# Side-chain swaps in a nanobody against a YbaB/EbfC protein

The target was a YbaB/EbfC family DNA-binding protein from Nocardia: METMPMDDWERDQIRSANARLRSELDAIQADFDREMGQVGEVQRKLAAMRVHATSPNNLARVTVDSSGAVTEITIADDAFRRSTPRTLTEDLNAAIRGGAEAAAAAREQVLAPITAIVETMPDLGEIIPGAPNLRDLRVQLSERPGEPPQRSR

The starting nanobody, numbered sequentially along its chain, was: QVQLQESGGGLVQAGGSLRLSCAASGSTSSIYMMGWYRQAPGKEREFVAGIMNSGVLLYADSVKGRFTISRDNDTVYLQMNSLKPEDTAVYYCAAYDRRRRRLGLGYAYWGQGTQVTVSS

The two are predicted to dock like this:
Amino acid sequence: METMPMDDWERDQIRSANARLRSELDAIQADFDREMGQVGEVQRKLAAMRVHATSPNNLARVTVDSSGAVTEITIADDAFRRSTPRTLTEDLNAAIRGGAEAAAAAREQVLAPITAIVETMPDLGEIIPGAPNLRDLRVQLSERPGEPPQRSR
Amino acid sequence: QVQLQESGGGLVQAGGSLRLSCAASGSTSSIYMMGWYRQAPGKEREFVAGIMNSGVLLYADSVKGRFTISRDNDTVYLQMNSLKPEDTAVYYCAAYDRRRRRLGLGYAYWGQGTQVTVSS
Repeated sequence: METMPMDDWERDQIRSANARLRSELDAIQADFDREMGQVGEVQRKLAAMRVHATSPNNLARVTVDSSGAVTEITIADDAFRRSTPRTLTEDLNAAIRGGAEAAAAAREQVLAPITAIVETMPDLGEIIPGAPNLRDLRVQLSERPGEPPQRSR
Repeated sequence: QVQLQESGGGLVQAGGSLRLSCAASGSTSSIYMMGWYRQAPGKEREFVAGIMNSGVLLYADSVKGRFTISRDNDTVYLQMNSLKPEDTAVYYCAAYDRRRRRLGLGYAYWGQGTQVTVSS
């Protein structure tokens, strides 16, 4: 296999250009890795989120995930001895509702940096009369289906 | 508004006990949950325990079996037993407000915090 010799100046110019390109690619890769790390951390927090709710009379415990879905129910060993089906059902329902509410609060904590950024944005309604309020728009987008409209005082 | 005042922190040896209190005042009618978070130096704030108006109790895995949360009217207590050096942190009371959530203002009011230090 034959190679053509290059003069030293040409070889140095090619080496310098390759070094600059590699430096730029390394910087791009570092930014991408950082951003993927941040996304990965949020995903890990949400996937690992488990809310453990103990019922008011300690008859049952439920575990819910970040969506509020029940993933496990544990009935206390002595629950049937010290309760009735009615009181156990009431206790379990309270734990399920409480777990779902706590999961919603915990999700808000994971997302707080994004929510805080939106809350610090200028309120266009204070600057331009009649302009939509960014906080009101966010509330409308966050409303659950079927909830009644909020009445102003 | 809601104001939260924590008390009961301090220095204790490993294996010891402390009882934290958090008194809520102001417009508390829409508070549905109160609880405790903690933050050690250089770490993110983490959930410790909570209690809902319904009586549902919530605990982090790291404190389950050692800490007990309870409530009397607008005051929430955290009984901390079998304390470990890893429990050293500033403990913050939080009160969760259903009205603030509906208005997109976040859920919680926060107290100033109380220091808990567990020596080995």

Every structure and binding outcome here was predicted by computer, and none was measured.

## 1. L57A

The first mutant trimmed L57, in the nanobody's CDR2 loop, whose backbone hydrogen-bonded to that of target T54. In silico, it ran about level with the parent sequence, meaning the best design so far, and was set aside. The pose shifted but the bond survived, suggesting that the leucine side chain had contributed little.

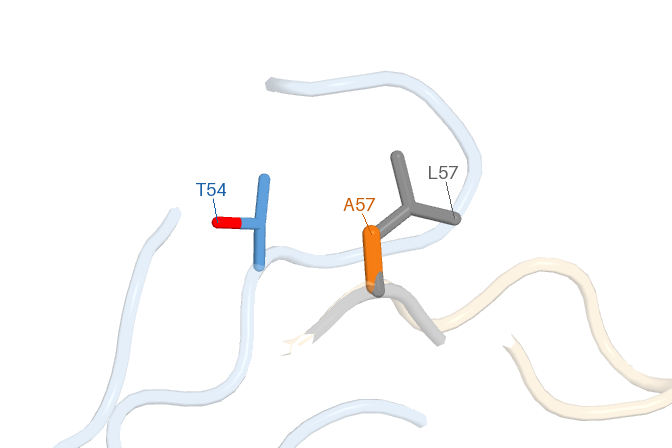
L57A beside target T54, with the old side chain gray, the new one orange and the target blue. Only one of the repeated predictions is pictured each time, with dashes for its possible hydrogen bonds; some don't hold up in repeat predictions, and the text doesn't count them.

## 2. V56A

Next door, V56 nestled against target A53, P56, A94 and A95. Cut back to alanine, the design underperformed badly in silico. No reliable binding pose emerged, perhaps because valine's two methyl groups were needed to fill that nonpolar patch.

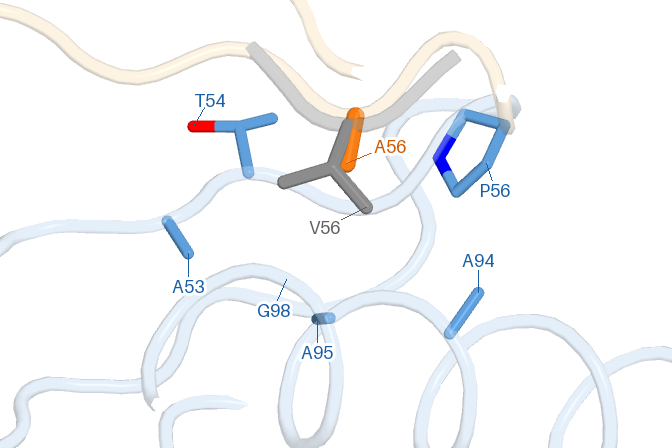
V56A overlaid on the parent's pose, with target A53, P56, A94 and A95.

## 3. G55R+R98M

Here two swaps came together. G55 in CDR2 grazed target T54 and P56, while R98 in CDR3 formed a salt bridge with target E101. The pair underperformed by a wide margin in silico, and the docking became uncertain. Crowding at 55 or the loss of a charge pair could have been responsible.

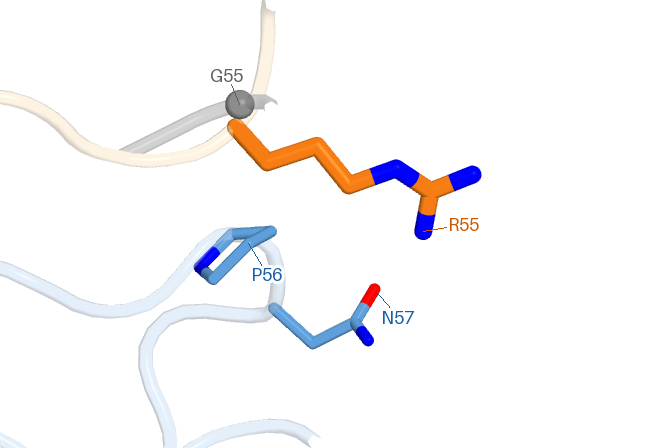
G55R overlaid on the parent's pose, near target P56 and N57.

## 4. Y32I+G104E

In CDR1, Y32 lay against target E101, whereas G104 in CDR3 had no lasting contact. This mutant severely underperformed the parent sequence in silico and could not be placed with confidence. Losing the aromatic ring may have hurt, as may adding an acid to a loop facing target glutamates.

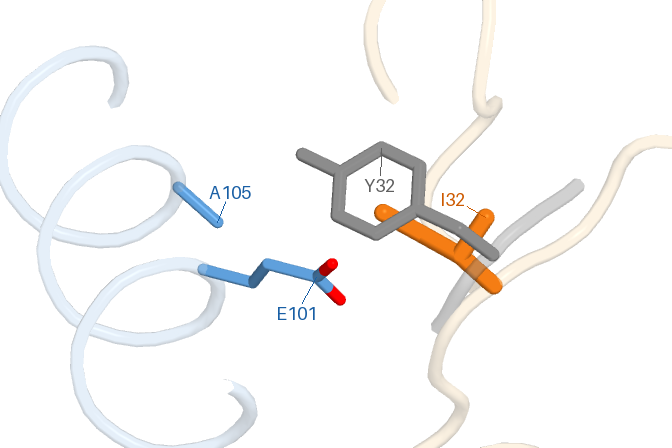
Y32I with target E101 and A105.

## 5. L57T

Back at L57, with its backbone bond to target T54, the swap was now to threonine. It outperformed in silico, and this mutant became the parent sequence. The bond was unchanged, so contacts did not explain the gain. Threonine, branched close to the backbone, favors an extended conformation and may have steadied the pairing with the target's strand.

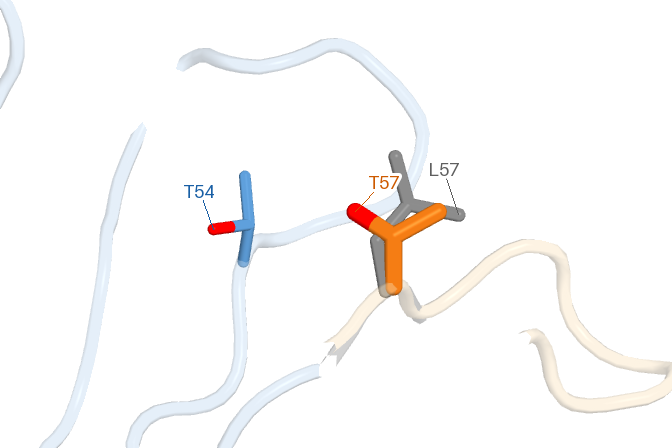
L57T beside target T54.

## 6. T57N

That new threonine, still paired with target T54, then gave way to asparagine. The result underperformed in silico. Once again the backbone bond held. Both side chains are polar, so asparagine's weaker preference for strands seemed the likelier cause.

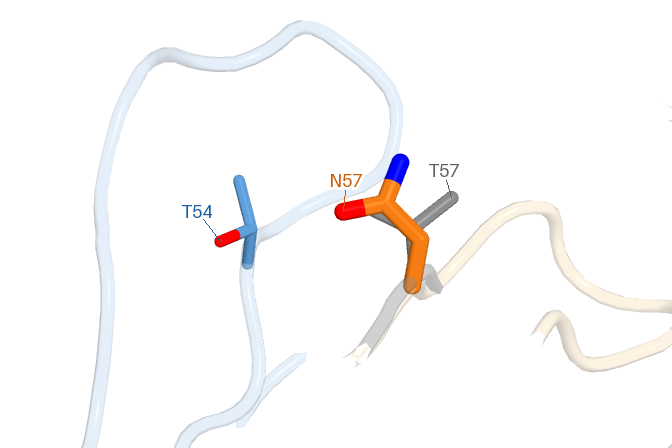
T57N beside target T54.

## 7. M52R+V56T

In CDR2, M52 rested on target G98, E101 and A102, and V56 now touched target A53, P56, A94 and G98. Swapping both made the design underperform heavily in silico, with no dependable pose. A charged arginine might have fitted poorly against the helix, but this mutant alone could not apportion blame.

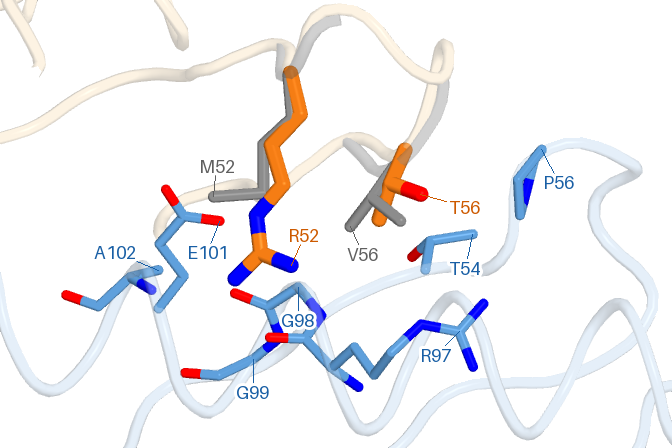
M52R+V56T overlaid on the parent's pose, with target P56, G98, E101 and A102.

## 8. G55F

The nanobody's G55, which only brushed target T54 and P56, received a phenylalanine ring. In silico, it underperformed drastically, and no convincing complex formed. Both mutants with bulk here had now fared poorly, hinting that this turn needed glycine's small size or its backbone freedom.

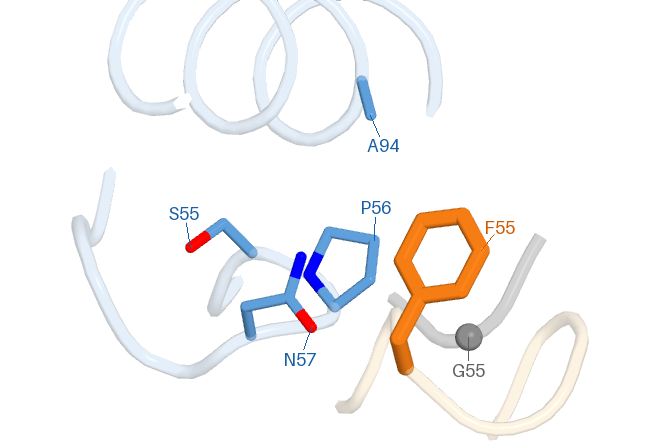
G55F overlaid on the parent's pose, near target S55, P56, N57 and A94.

## 9. S54H+R101K

S54 in CDR2 skimmed target P56, while R101 in CDR3 lay against target E108 and formed a salt bridge with it. Together, these swaps underperformed in silico. H54 still skimmed P56, but K101 lost the bridge and only grazed target A104. Lysine may have lacked arginine's reach, although a cost from the histidine could not be excluded.

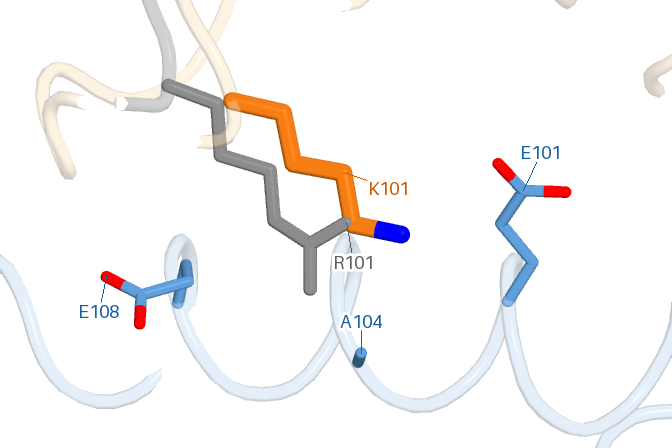
R101K with target E101, A104 and E108.

## 10. L58E

L58, in CDR2, sat against target A53 and A102, where strand met helix. With glutamate there, the nanobody greatly underperformed in silico. Its pose became unreliable, probably because two alanines offered nothing to compensate for burying a charge.

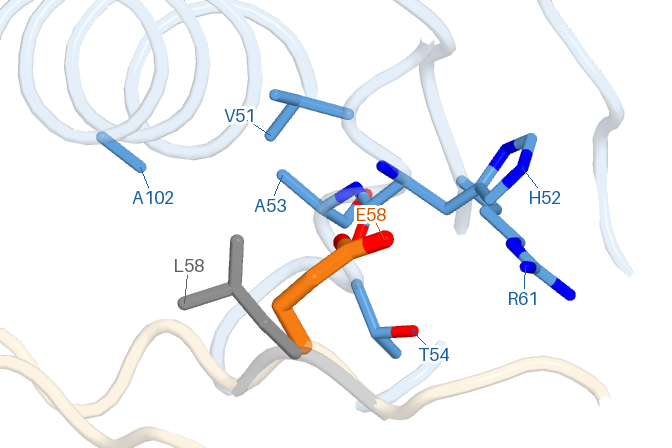
L58E overlaid on the parent's pose, with target V51, A53 and A102.

## 11. N53T+L58V

The same leucine, on target A53 and A102, now became valine, while the nanobody's N53, which had no stable contact, became threonine. This combination outperformed the parent sequence in silico, and both swaps were carried forward.

The pose shifted. V58 kept both alanines and added target V51, although V56 let go of target A53. The framework joined in too: F47 met target A106, and Y37 touched target Q109 and hydrogen-bonded to the backbone of A105. An unfavorable approach between nanobody K64 and target R61 also disappeared. A shorter nonpolar side chain may have let the nanobody settle closer, but neither swap was tested alone.

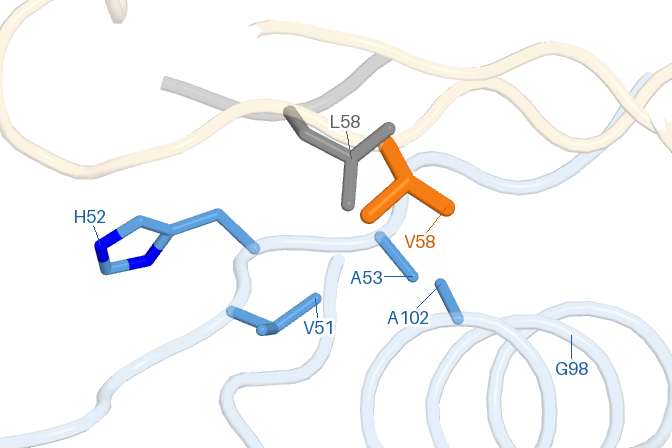
L58V with target V51, A53 and A102.

## 12. M52Y

Tyrosine next replaced M52, which lay across target G98 and E101. The mutant underperformed sharply in silico. Y52 kept those contacts and even added hydrogen bonds to the backbone of target G98 and A102. Yet the pose moved, M33 lost target A102, and Y37 lost its bond to target A105. The rigid ring probably disturbed the surrounding fit more than its new bonds could repay.

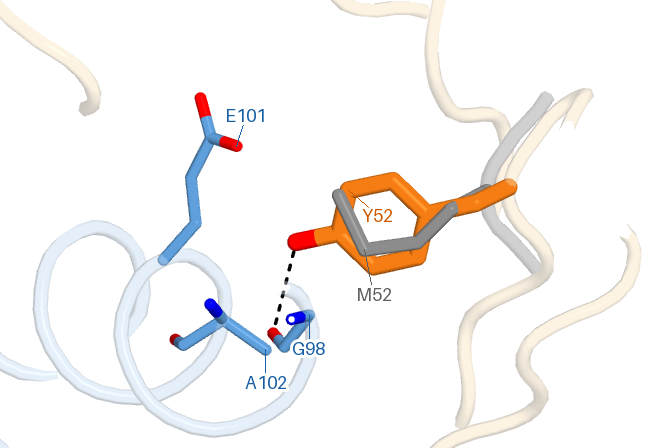
M52Y with target G98, E101 and A102.

## 13. V56I

V56, now against target P56, A94 and A95, grew by one carbon. In silico, the isoleucine version underperformed by a large margin and had no trustworthy pose. Taken with the earlier alanine, this pointed to a site with a narrow tolerance for size.

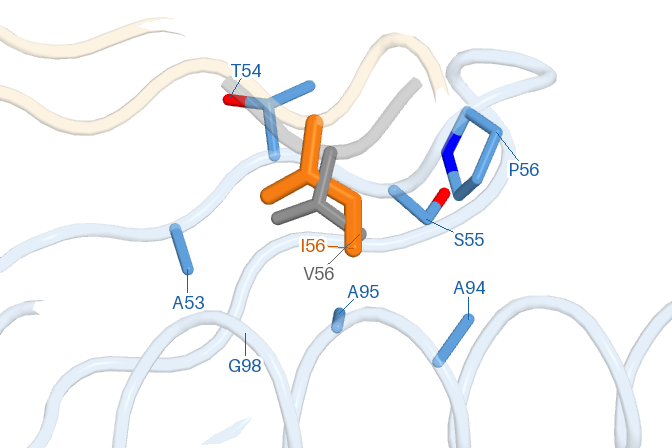
V56I overlaid on the parent's pose, with target P56, A94 and A95.

## 14. Y32E

This swap put glutamate in place of Y32, the ring resting on target E101. It strongly underperformed the parent sequence in silico. E32 sat close to E101, making repulsion between the two acids a likely cause, along with the missing ring. Elsewhere, L105 gained contact with target E108, and Y37 lost its bond to target A105.

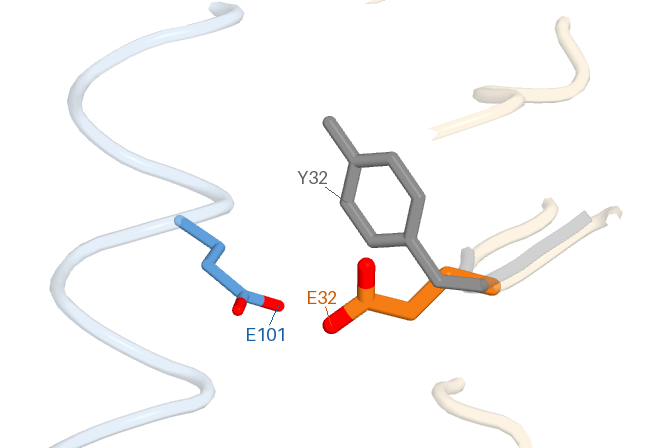
Y32E beside target E101.

## 15. L105P

In CDR3, L105 made only glancing contact with target R144. Its proline replacement outperformed in silico and entered the parent sequence.

P105 sat against target A104 and E108, and its ring may have held the loop in a shape suited to that helix. F47 also reached target V51, and D61 made a backbone bond with target R50. Y37's bond to target A105 was lost here too, so that loss alone was unlikely to explain the earlier setbacks.

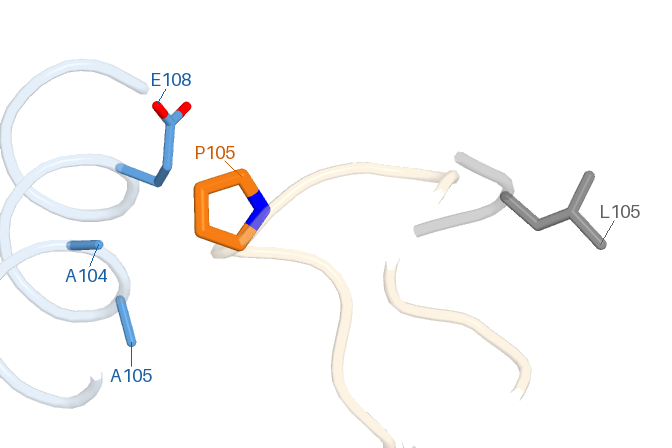
L105P with target A104, A105 and E108, the previous nanobody overlaid on the new pose.

## 16. V58H

Histidine was swapped in for V58, which touched target V51, A53 and A102. The design underperformed steeply in silico. H58 lost A53 and the pose shifted, taking F47 off target V51 and A106. E44 traded target P113 for a salt bridge with K45, and V56 gained target A53 and G98. Despite those additions, the larger, more polar ring apparently suited this nonpolar site poorly.

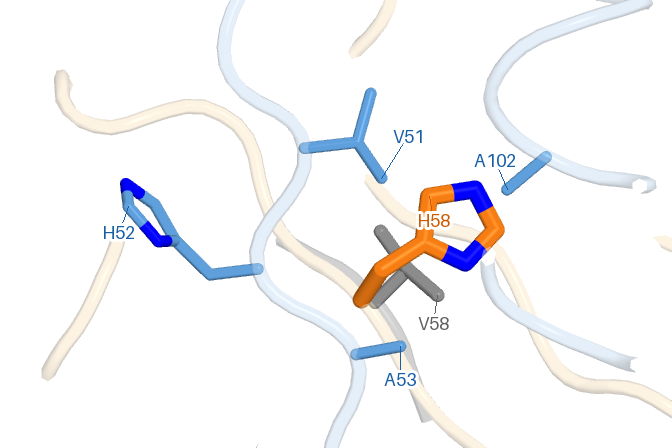
V58H with target V51, H52, A53 and A102, the previous nanobody overlaid on the new pose.

## 17. V56T

V56, still on target P56, A94 and A95, became threonine, this time alone. The mutant roughly matched the parent sequence in silico and was not kept. T56 hydrogen-bonded to the backbone of target A94, while M33 gained target E101 and F47 gained target A102.

Threonine has nearly valine's shape, so shape seemed to matter most here. That also cast suspicion on M52R in mutant 7, though the parent sequence had since changed.

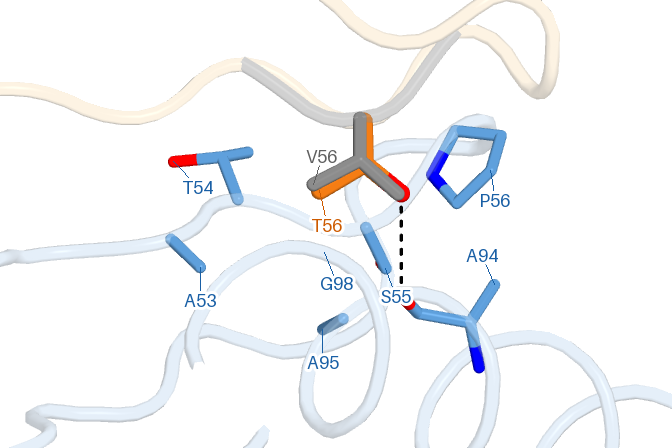
V56T with target P56, A94 and A95.

## The final design and what the predictions favored

The best design was mutant 15, carrying N53T+L57T+L58V+L105P, and it far outperformed the starting nanobody in silico.

Its sequence was: QVQLQESGGGLVQAGGSLRLSCAASGSTSSIYMMGWYRQAPGKEREFVAGIMTSGVTVYADSVKGRFTISRDNDTVYLQMNSLKPEDTAVYYCAAYDRRRRRLGPGYAYWGQGTQVTVSS

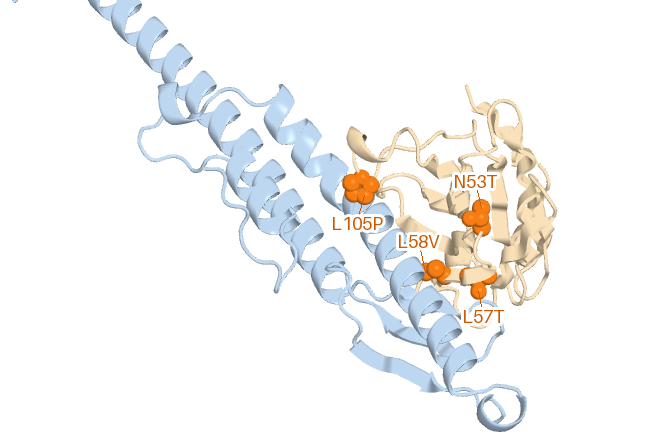
The final complex, with the target pale blue, the nanobody pale orange and the changed side chains as orange spheres.

Its confidently predicted interface joined two target surfaces. Along the target's strand and adjoining loop, nanobody T57, Y59 and D61 paired backbone to backbone with T54, H52 and R50. Along the alanine-rich helix, nanobody M33, M52, Y96 and P105 supplied packing, helped by framework residues Y37, F47 and W110. Nanobody R101 now formed its salt bridge with target E101.

The predictions favored compact, branched side chains in CDR2: valine or threonine at 56, threonine at 57, and valine at 58, the last tested only alongside T53. They also favored flexible methionine at 52 and proline at 105, and were consistent with keeping glycine at 55, tyrosine at 32 and the CDR3 arginines at 98 and 101.

They disfavored changing the size of residue 56, adding bulk at 52 or 55, putting glutamate or histidine at 58, and placing an acid beside target E101. Overall, a snug fit with intact backbone pairing appeared to count for more than extra hydrogen bonds.